# An antibody on ribosomal protein L29: swaps at a two-helix surface

The surface at stake is the exposed side of two helices, where greasy side chains sit among acidic ones and a prominent arginine. It belongs to 50S ribosomal protein L29 from Gammaproteobacteria, a component of the large ribosomal subunit. The binder is an antibody Fv, whose heavy chain makes most of the contacts and whose light chain reaches the edge. Every structure and every binding outcome below was computed; none was measured in a laboratory.

Target sequence: MYSLMDRKKPIASQYSLDKLETLVKRDIARIKGQLARMERVELDPVRASTIATYREMIDARETLLLQIREQSEQFNEKAVG

Starting design, heavy then light chain: VH: EVQLVESGGGLVQPGGSLRLSCAASGFTISNFNMHWVRQAPGKGLEWVGLIFLLYGVTIYDPKFQDRATISADNSKNTAYLQMNSLRAEDTAVYYCAREIHRSLAYWGQGTLVTVSS VL: DIQMTQSPSSLSASVGDRVTITCRASRDISNYLNWYQQKPGKAPKVLIYYADRLNEGVPSRFSGSGSGTDYTLTISSLQPEDFATYYCLQSSRLPWTFGQGTKVEIK

Computed backbone of the complex, before any changes:
């Protein structure tokens, strides 16, 4: 798997970032759907803990998306210029 | 309850290698960025790198890229930092940490690596 | 890499004092700035994330402010348990980089 900090990699690194972004977006959508169904049911301590975990999982993936997009911007600047 | 416990530190000779472990409990490590941070005695904090196991992502500070390998074993819920070609300057307490909101919210107690002849 | 310049490197203060610590980033970090407290022999503890958001369980005497390249940690009334070393961390771009730390000592 390519490192997001490997700035010596050529255009293949941009292709790997695009694949990673697509996968992460699909997972976020899946987890959000699971979370929405879970939030429609009466809350108890176990369910509350699971909901909190899913929100953290979404946050981690959204954070990764921001890093991917920043890395992609760097590659696009080099490719144009 | 989230807990992180580092192990595998100790005395090693220059040029040697060590593999540090970060055993996690209370969460599944493959779903989060897990970071390694080190601190030389009396010095500041230094970011080493991270792993997001589920997506096969590893990222290093360039100064460690050629000597460090971060990996994880989901079946043991454990992350690893392998350091090779150790030098005296690698003497430090090594921490693992779990990221939340682009911050290191959960830390282990650290494990000391001493590189000395 | 983004360089983080933290000031002062150390300070002496009395219980009850207002303490201010600053970090300057070498480029805009869009509020992705954390503040950590570390006591001798212990792991760091996050106080503030996203420049001004107080982490759960952190006393309200701690606050963060700033934007762009300039960020500040303020302790409104220093307590005996606040004598520690404080670090900023930028988490805007990889590699993540810490400031060099500020040691807060009893006067």

Binder residues carry the prefix H: or L: and are counted sequentially along each chain; residues without a prefix belong to the target. At the start, H:Y55 in CDR-H2 nestled among L20, L23, V24 and L64 and hydrogen-bonded to D27 and R61. H:F52 lay against A60 and L64, H:N31 and H:F32 in CDR-H1 met M57, H:R98 in CDR-H3 paired with E56, and L:L94 in CDR-L3 touched Q67.

## H:N31L with H:F32T

Two neighbors in CDR-H1 changed together: H:N31L and H:F32T. The variant underperformed the starting design in silico by a wide margin. Before the swaps, H:N31 rested on M57 and hydrogen-bonded to R61, while H:F32 covered E56 and M57. Afterwards the modelling could not place the antibody with confidence, so there are no new contacts to read. Leucine cannot hydrogen-bond through its side chain and threonine is much smaller than phenylalanine, which may be why, though the two swaps cannot be separated.

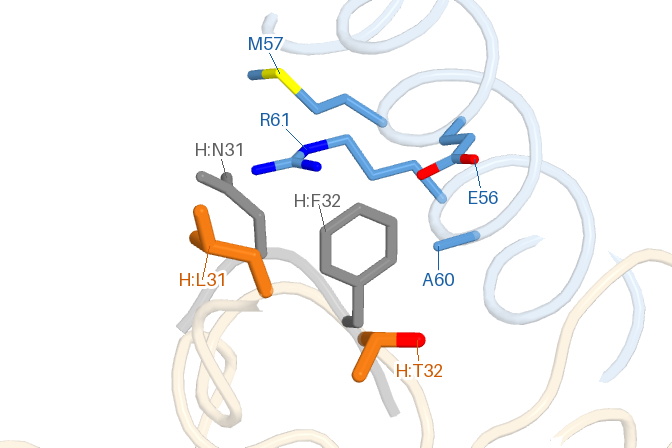
Close-up of H:N31L and H:F32T, old side chains gray and new ones orange, with target residues E56, M57, A60 and R61 in blue. In every panel, a dashed line is a polar contact in that particular model; some don't hold up in repeat predictions, and the text doesn't count them.

## H:L54Y, H:V57D, H:E99D and H:Y106F

This variant combined H:L54Y and H:V57D in CDR-H2 with H:E99D and H:Y106F in CDR-H3. Computed binding went down sharply. H:V57 had been packed against L4, while the other three had only grazed the target, near R61, T63 and E56 respectively. No trustworthy placement came back for the variant. Putting a charged aspartate where valine had met a leucine is a plausible liability, but with four swaps at once it remains a suspicion.

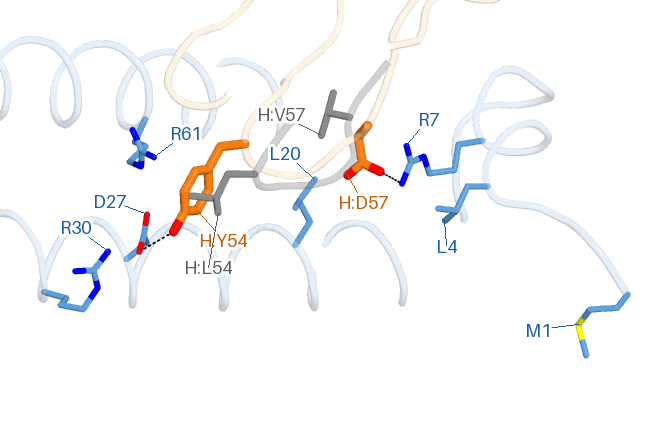
Close-up of H:V57D and H:L54Y, with target residues M1, L4, R7, L20, D27, R30 and R61.

## H:N31D with H:I100Y

H:N31D in CDR-H1 was paired with H:I100Y in CDR-H3. The variant outperformed the starting design in silico and became the best design so far. H:D31 still lay on M57, and now formed a salt bridge with R61 as well as a hydrogen bond to it through its own backbone. H:Y100 covered D59 in addition to E56, which isoleucine had already touched. The antibody also shifted on the target, bringing new hydrogen bonds from H:N33 to the backbone of A60 and from the backbones of H:Y55 and H:T58 to S13 and A12. A negative charge facing an arginine probably helped, but neither swap can claim the gain alone.

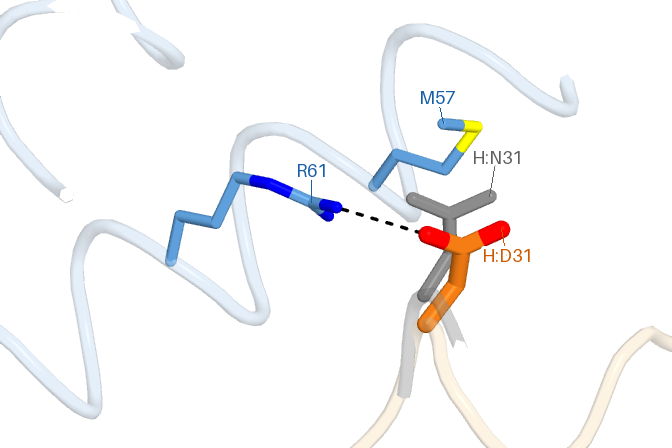
Close-up of H:N31D, with target residues M57 and R61.

## H:L53P

A single swap in CDR-H2, H:L53P, was made on that design. Computed binding went up, and the variant was carried forward as the best design so far. Neither leucine nor proline at this position had a steady contact with the target. Elsewhere, L:R93 picked up a salt bridge with E70 and H:E99 lost its packing on T63. The contacts do not explain why the swap itself should help.

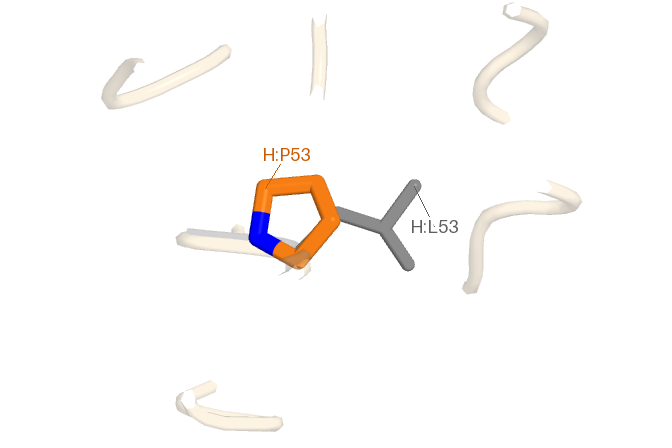
Close-up of H:L53P, where no target residue is near enough to be drawn.

## H:F52L, H:R98P, H:H101L and H:R102L

Here H:F52L in CDR-H2 joined three CDR-H3 swaps, H:R98P, H:H101L and H:R102L. The result fell far below the best design so far in silico. H:F52 had packed on A60, R61 and L64; H:R98 had paired with E56; H:H101 had held D59 through its backbone; and H:R102 had lain on T63. The variant gave no dependable pose. Losing two positive charges near an acidic surface is a likely part of the problem, though the four swaps are tangled together.

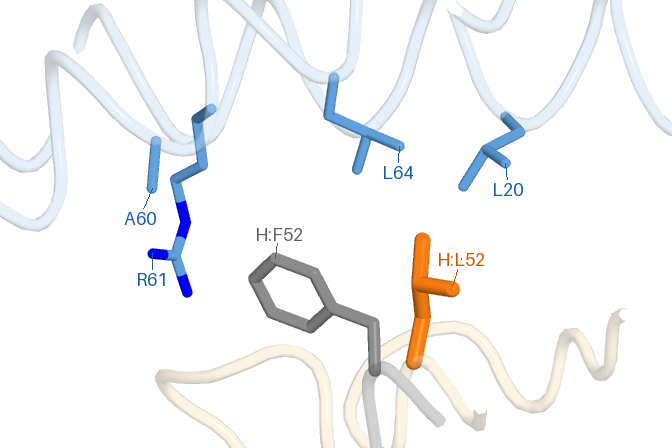
Close-up of H:F52L, with target residues L20, A60, R61 and L64.

## H:L54V, H:Y55V, H:E99Q and H:H101Y

The next variant carried H:L54V and H:Y55V in CDR-H2, plus H:E99Q and H:H101Y in CDR-H3. It underperformed heavily in silico. The most connected residue among the four was H:Y55, which sat between the helices and hydrogen-bonded to D27 and R61. H:E99 had hydrogen-bonded to T63, and H:H101 had used its backbone to hold D59. None of this could be followed into the variant, whose placement was unreliable. Valine offers neither tyrosine's ring nor its hydroxyl, so H:Y55V is a reasonable suspect, not a proven one.

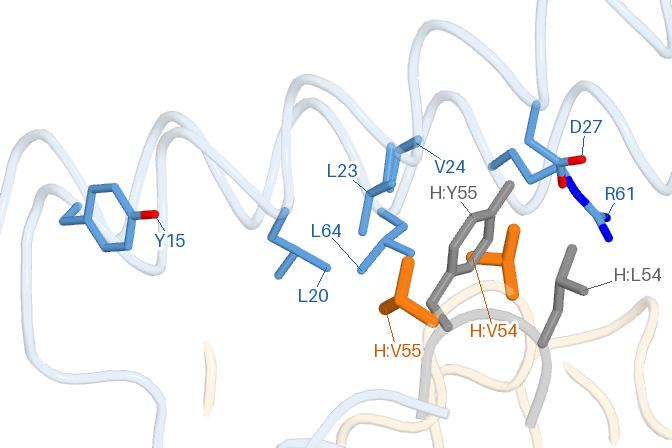
Close-up of H:Y55V and H:L54V, with target residues Y15, L20, L23, V24, D27, R61 and L64.

## H:F32I with H:Y55F

This pair joined H:F32I in CDR-H1 to H:Y55F in CDR-H2. Computed binding dropped a long way, and the best design so far stayed in place. H:F32 had covered E56 and M57, while H:Y55 had combined broad packing with hydrogen bonds to D27 and R61. Again the model could not settle on a pose. Phenylalanine keeps the ring but lacks the hydroxyl, so those polar contacts may matter; the isoleucine swap clouds the reading.

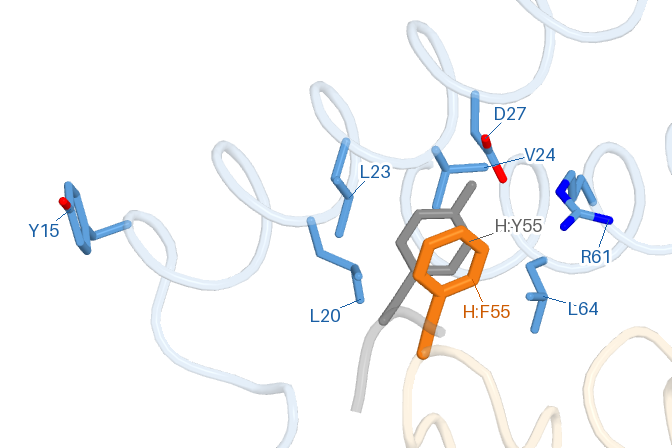
Close-up of H:Y55F, with target residues Y15, L20, L23, V24, D27, R61 and L64.

## H:Y55R with H:Y100M

H:Y55R in CDR-H2 came with H:Y100M in CDR-H3. In silico, this variant was far weaker than the best design so far. H:Y55 had filled the space between the helices, and H:Y100 had lain across E56 and D59. With no reliable pose, the new side chains' contacts are unknown. Arginine is long and charged where a largely greasy setting had held an aromatic ring, a probable mismatch, but methionine changed at the same time.

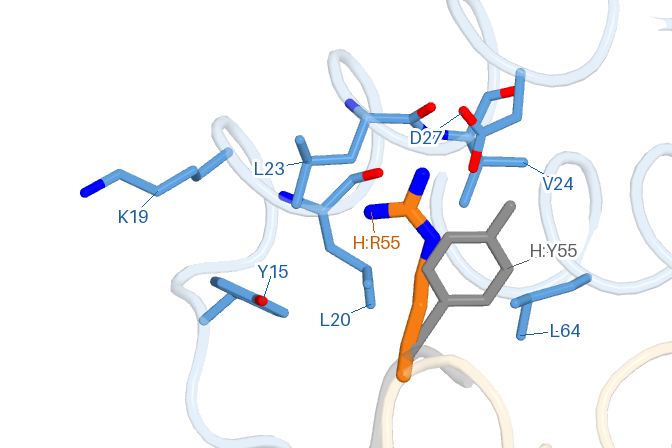
Close-up of H:Y55R, laid onto the earlier design's pose, with target residues Y15, K19, L20, L23, V24, D27 and L64.

## H:I29L, H:N33A, H:H101M and L:L94W

Four swaps arrived together: H:I29L and H:N33A in CDR-H1, H:H101M in CDR-H3 and L:L94W in CDR-L3. The variant outperformed its predecessor in silico and became the best design so far. L:L94 had touched only Q67; L:W94 spread over I11, L64, Q67, I68 and Q71, with hydrogen bonds to Q67 and, through its backbone, to Q71. H:M101 kept the backbone hydrogen bond to D59 and added packing there. H:N33A gave up a hydrogen bond to the backbone of A60, and position 29 had no steady contact either way. The large aromatic tryptophan is the most visible source of new contact, though the gain belongs to the set.

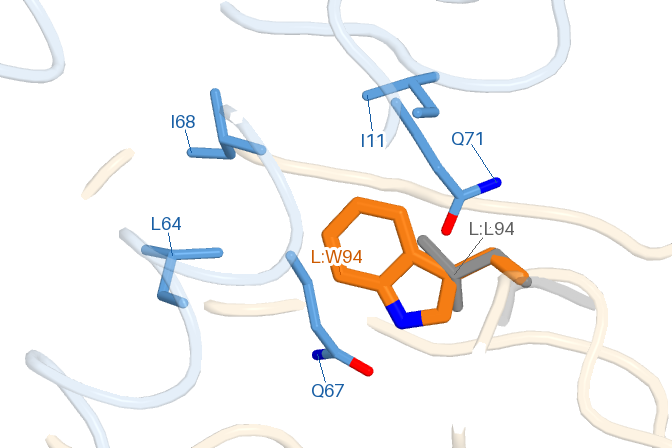
Close-up of L:L94W, with target residues I11, L64, Q67, I68 and Q71.

## H:Y100F

One swap in CDR-H3, H:Y100F, was tested alone. Predicted binding was essentially unchanged, and the best design so far kept its tyrosine. Both side chains packed on E56 and D59. Since the two differ only by a hydroxyl, that group appears to add little here.

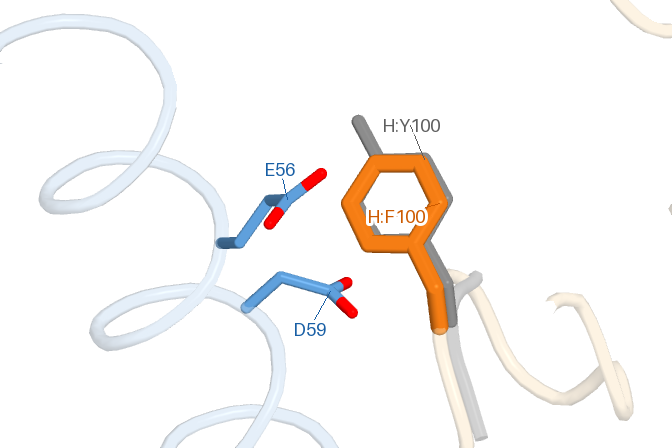
Close-up of H:Y100F, with target residues E56 and D59.

## H:R102K with L:W94L

H:R102K in CDR-H3 was combined with L:W94L in CDR-L3, which undid an earlier swap. The variant underperformed in silico. H:R102 had packed on T63 and Q67 and paired with E70; H:K102 kept only T63. L:L94 shrank back to Q67 alone. The pose shifted, and a new salt bridge from L:R93 to E70 did not make up the difference. The smaller leucine probably contributed, but the lysine shares the blame.

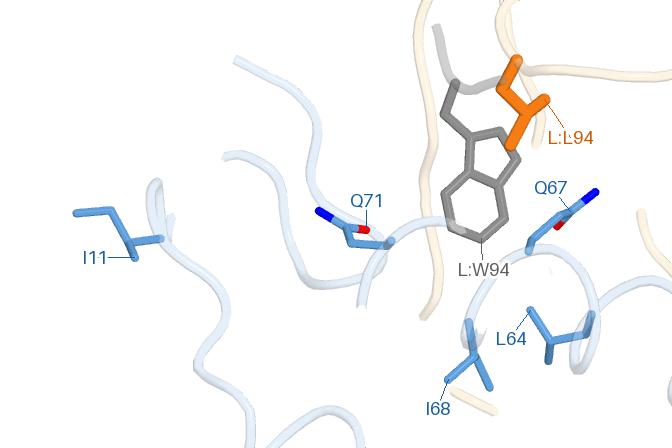
Close-up of L:W94L, with target residues I11, L64, Q67, I68 and Q71.

## H:F32R with L:S91E

This variant placed H:F32R in CDR-H1 and L:S91E in CDR-L3. Computed binding went down. H:F32 had packed on E56, M57 and A60; H:R32 gained salt bridges with E56 and D59 and kept A60, but left M57. Position L:91 merely brushed Q67 before and after. The pose moved, and H:D31 lost its packing on M57 and its backbone hydrogen bond to R61. New charge pairs apparently did not repay the lost greasy contact.

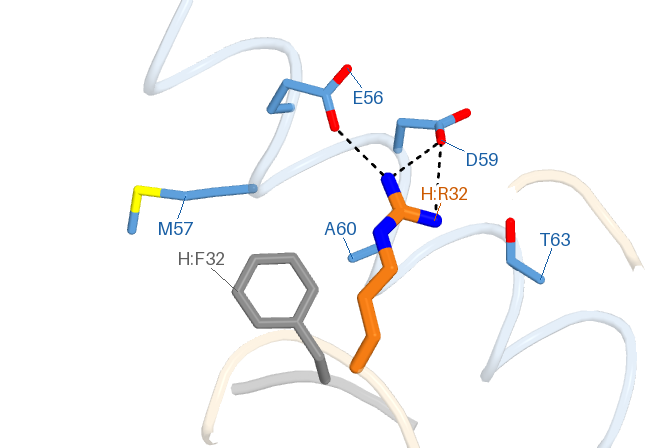
Close-up of H:F32R, with target residues E56, M57, D59, A60 and T63.

## H:T58P with L:W94L

H:T58P in CDR-H2 was joined by L:W94L in CDR-L3. The drop in silico was large. H:T58 had shared a backbone-to-backbone hydrogen bond with A12; H:P58 lost it and only skimmed R7. L:L94 again held just Q67, and H:Y60 lost its backbone hydrogen bond with P10. Proline's backbone is poorer at hydrogen bonding, which probably hurt beside this strand, although the loss of tryptophan came with it.

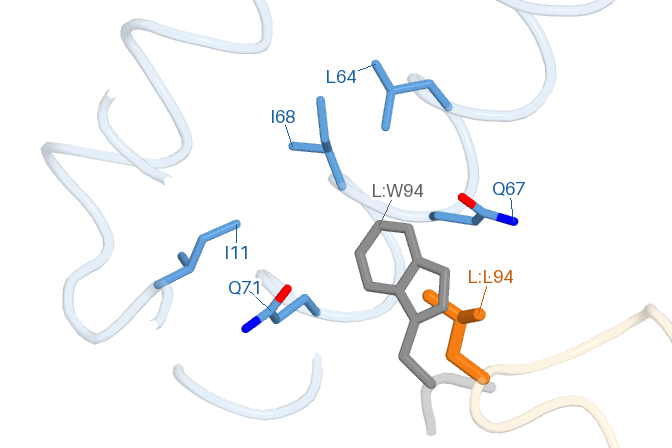
Close-up of L:W94L, with target residues I11, L64, Q67, I68 and Q71.

## H:Y55F with L:S91E

H:Y55F in CDR-H2 returned, this time beside L:S91E in CDR-L3. The variant fell far short of the best design so far in silico. Here the pose could be read: H:F55 still packed on L20, L23, V24, D27, R61 and L64, but the hydrogen bonds to D27 and R61 were gone. Backbone hydrogen bonds from H:T58 and H:Y60 to A12 and P10 disappeared too. The missing hydroxyl is the likeliest cause, since L:E91, like the serine, hardly met Q67.

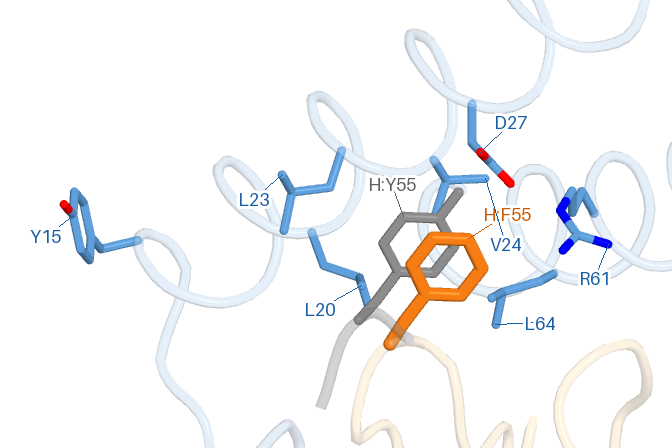
Close-up of H:Y55F, with target residues Y15, L20, L23, V24, D27, R61 and L64.

## H:F32S

H:F32S, in CDR-H1, was tried by itself. It underperformed in silico. The phenylalanine's packing on E56, M57 and A60 vanished, and serine made no steady contact. H:D31 next door also lost M57 and its backbone hydrogen bond to R61. Serine is probably too small to cover this patch.

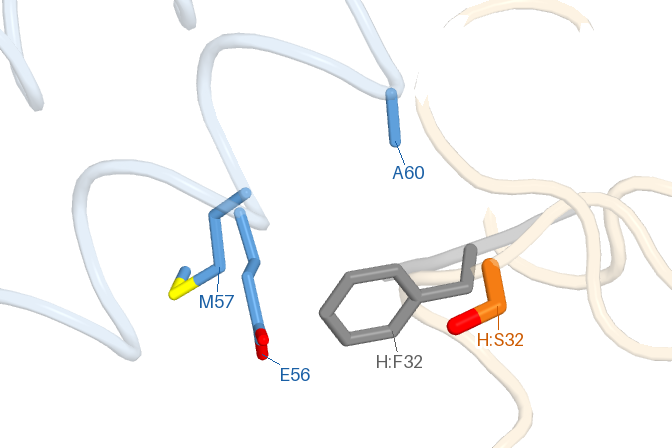
Close-up of H:F32S, with target residues E56, M57 and A60.

## H:F52Y, H:I59V, L:S92R and L:R93K

Two CDR-H2 swaps, H:F52Y and H:I59V, were combined with two in CDR-L3, L:S92R and L:R93K. Computed binding held level, so the best design so far was retained. H:Y52 still packed on A60 and L64, and H:V59 still met I11. L:R92 gained a salt bridge with E70, while L:K93 lost the firm contacts L:R93 had made with E70, Q71 and E73. These changes may have offset one another.

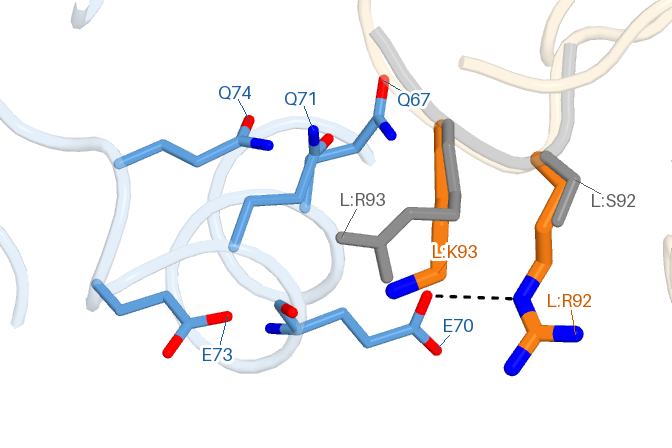
Close-up of L:R93K and L:S92R, with target residues Q67, E70, Q71, E73 and Q74.

## The best design overall

The variant that introduced L:W94 finished as the overall best, predicted to bind far better than the starting design. It carries H:I29L, H:N31D, H:N33A, H:L53P, H:I100Y, H:H101M and L:L94W.

Final design, heavy then light chain: VH: EVQLVESGGGLVQPGGSLRLSCAASGFTLSDFAMHWVRQAPGKGLEWVGLIFPLYGVTIYDPKFQDRATISADNSKNTAYLQMNSLRAEDTAVYYCAREYMRSLAYWGQGTLVTVSS VL: DIQMTQSPSSLSASVGDRVTITCRASRDISNYLNWYQQKPGKAPKVLIYYADRLNEGVPSRFSGSGSGTDYTLTISSLQPEDFATYYCLQSSRWPWTFGQGTKVEIK

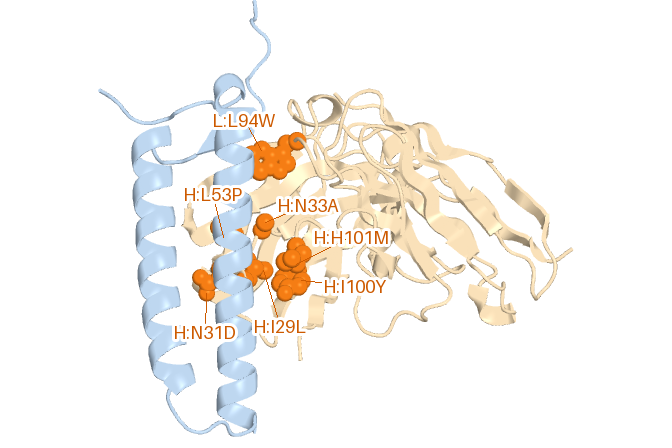
The whole final complex, target pale blue and binder pale orange, with side chains that differ from the start as orange spheres.

## What this surface wants from a binder

The predictions favor tyrosine at H:55, where a ring packs between the helices and a hydroxyl accompanies hydrogen bonds to D27 and R61. Valine, arginine and phenylalanine all came with large predicted losses, though never alone. H:32 favors phenylalanine over M57 and A60: serine alone was worse, and threonine, isoleucine and arginine fared badly in company. H:52 seems to want an aromatic ring, with tyrosine tolerated.

Opposite R61, aspartate at H:31 looks favorable. Near E56 and E70, arginines at H:98 and H:102 suit the acidic surroundings, while H:100 accepts tyrosine or phenylalanine equally. At the light-chain edge, tryptophan at L:94 is favored over leucine, on evidence that always included other swaps. H:P53 is favored too, for reasons the contacts do not show. The main things to avoid are small side chains at H:32, loss of the hydroxyl at H:55 and, more tentatively, proline at H:58, beside the strand at A12.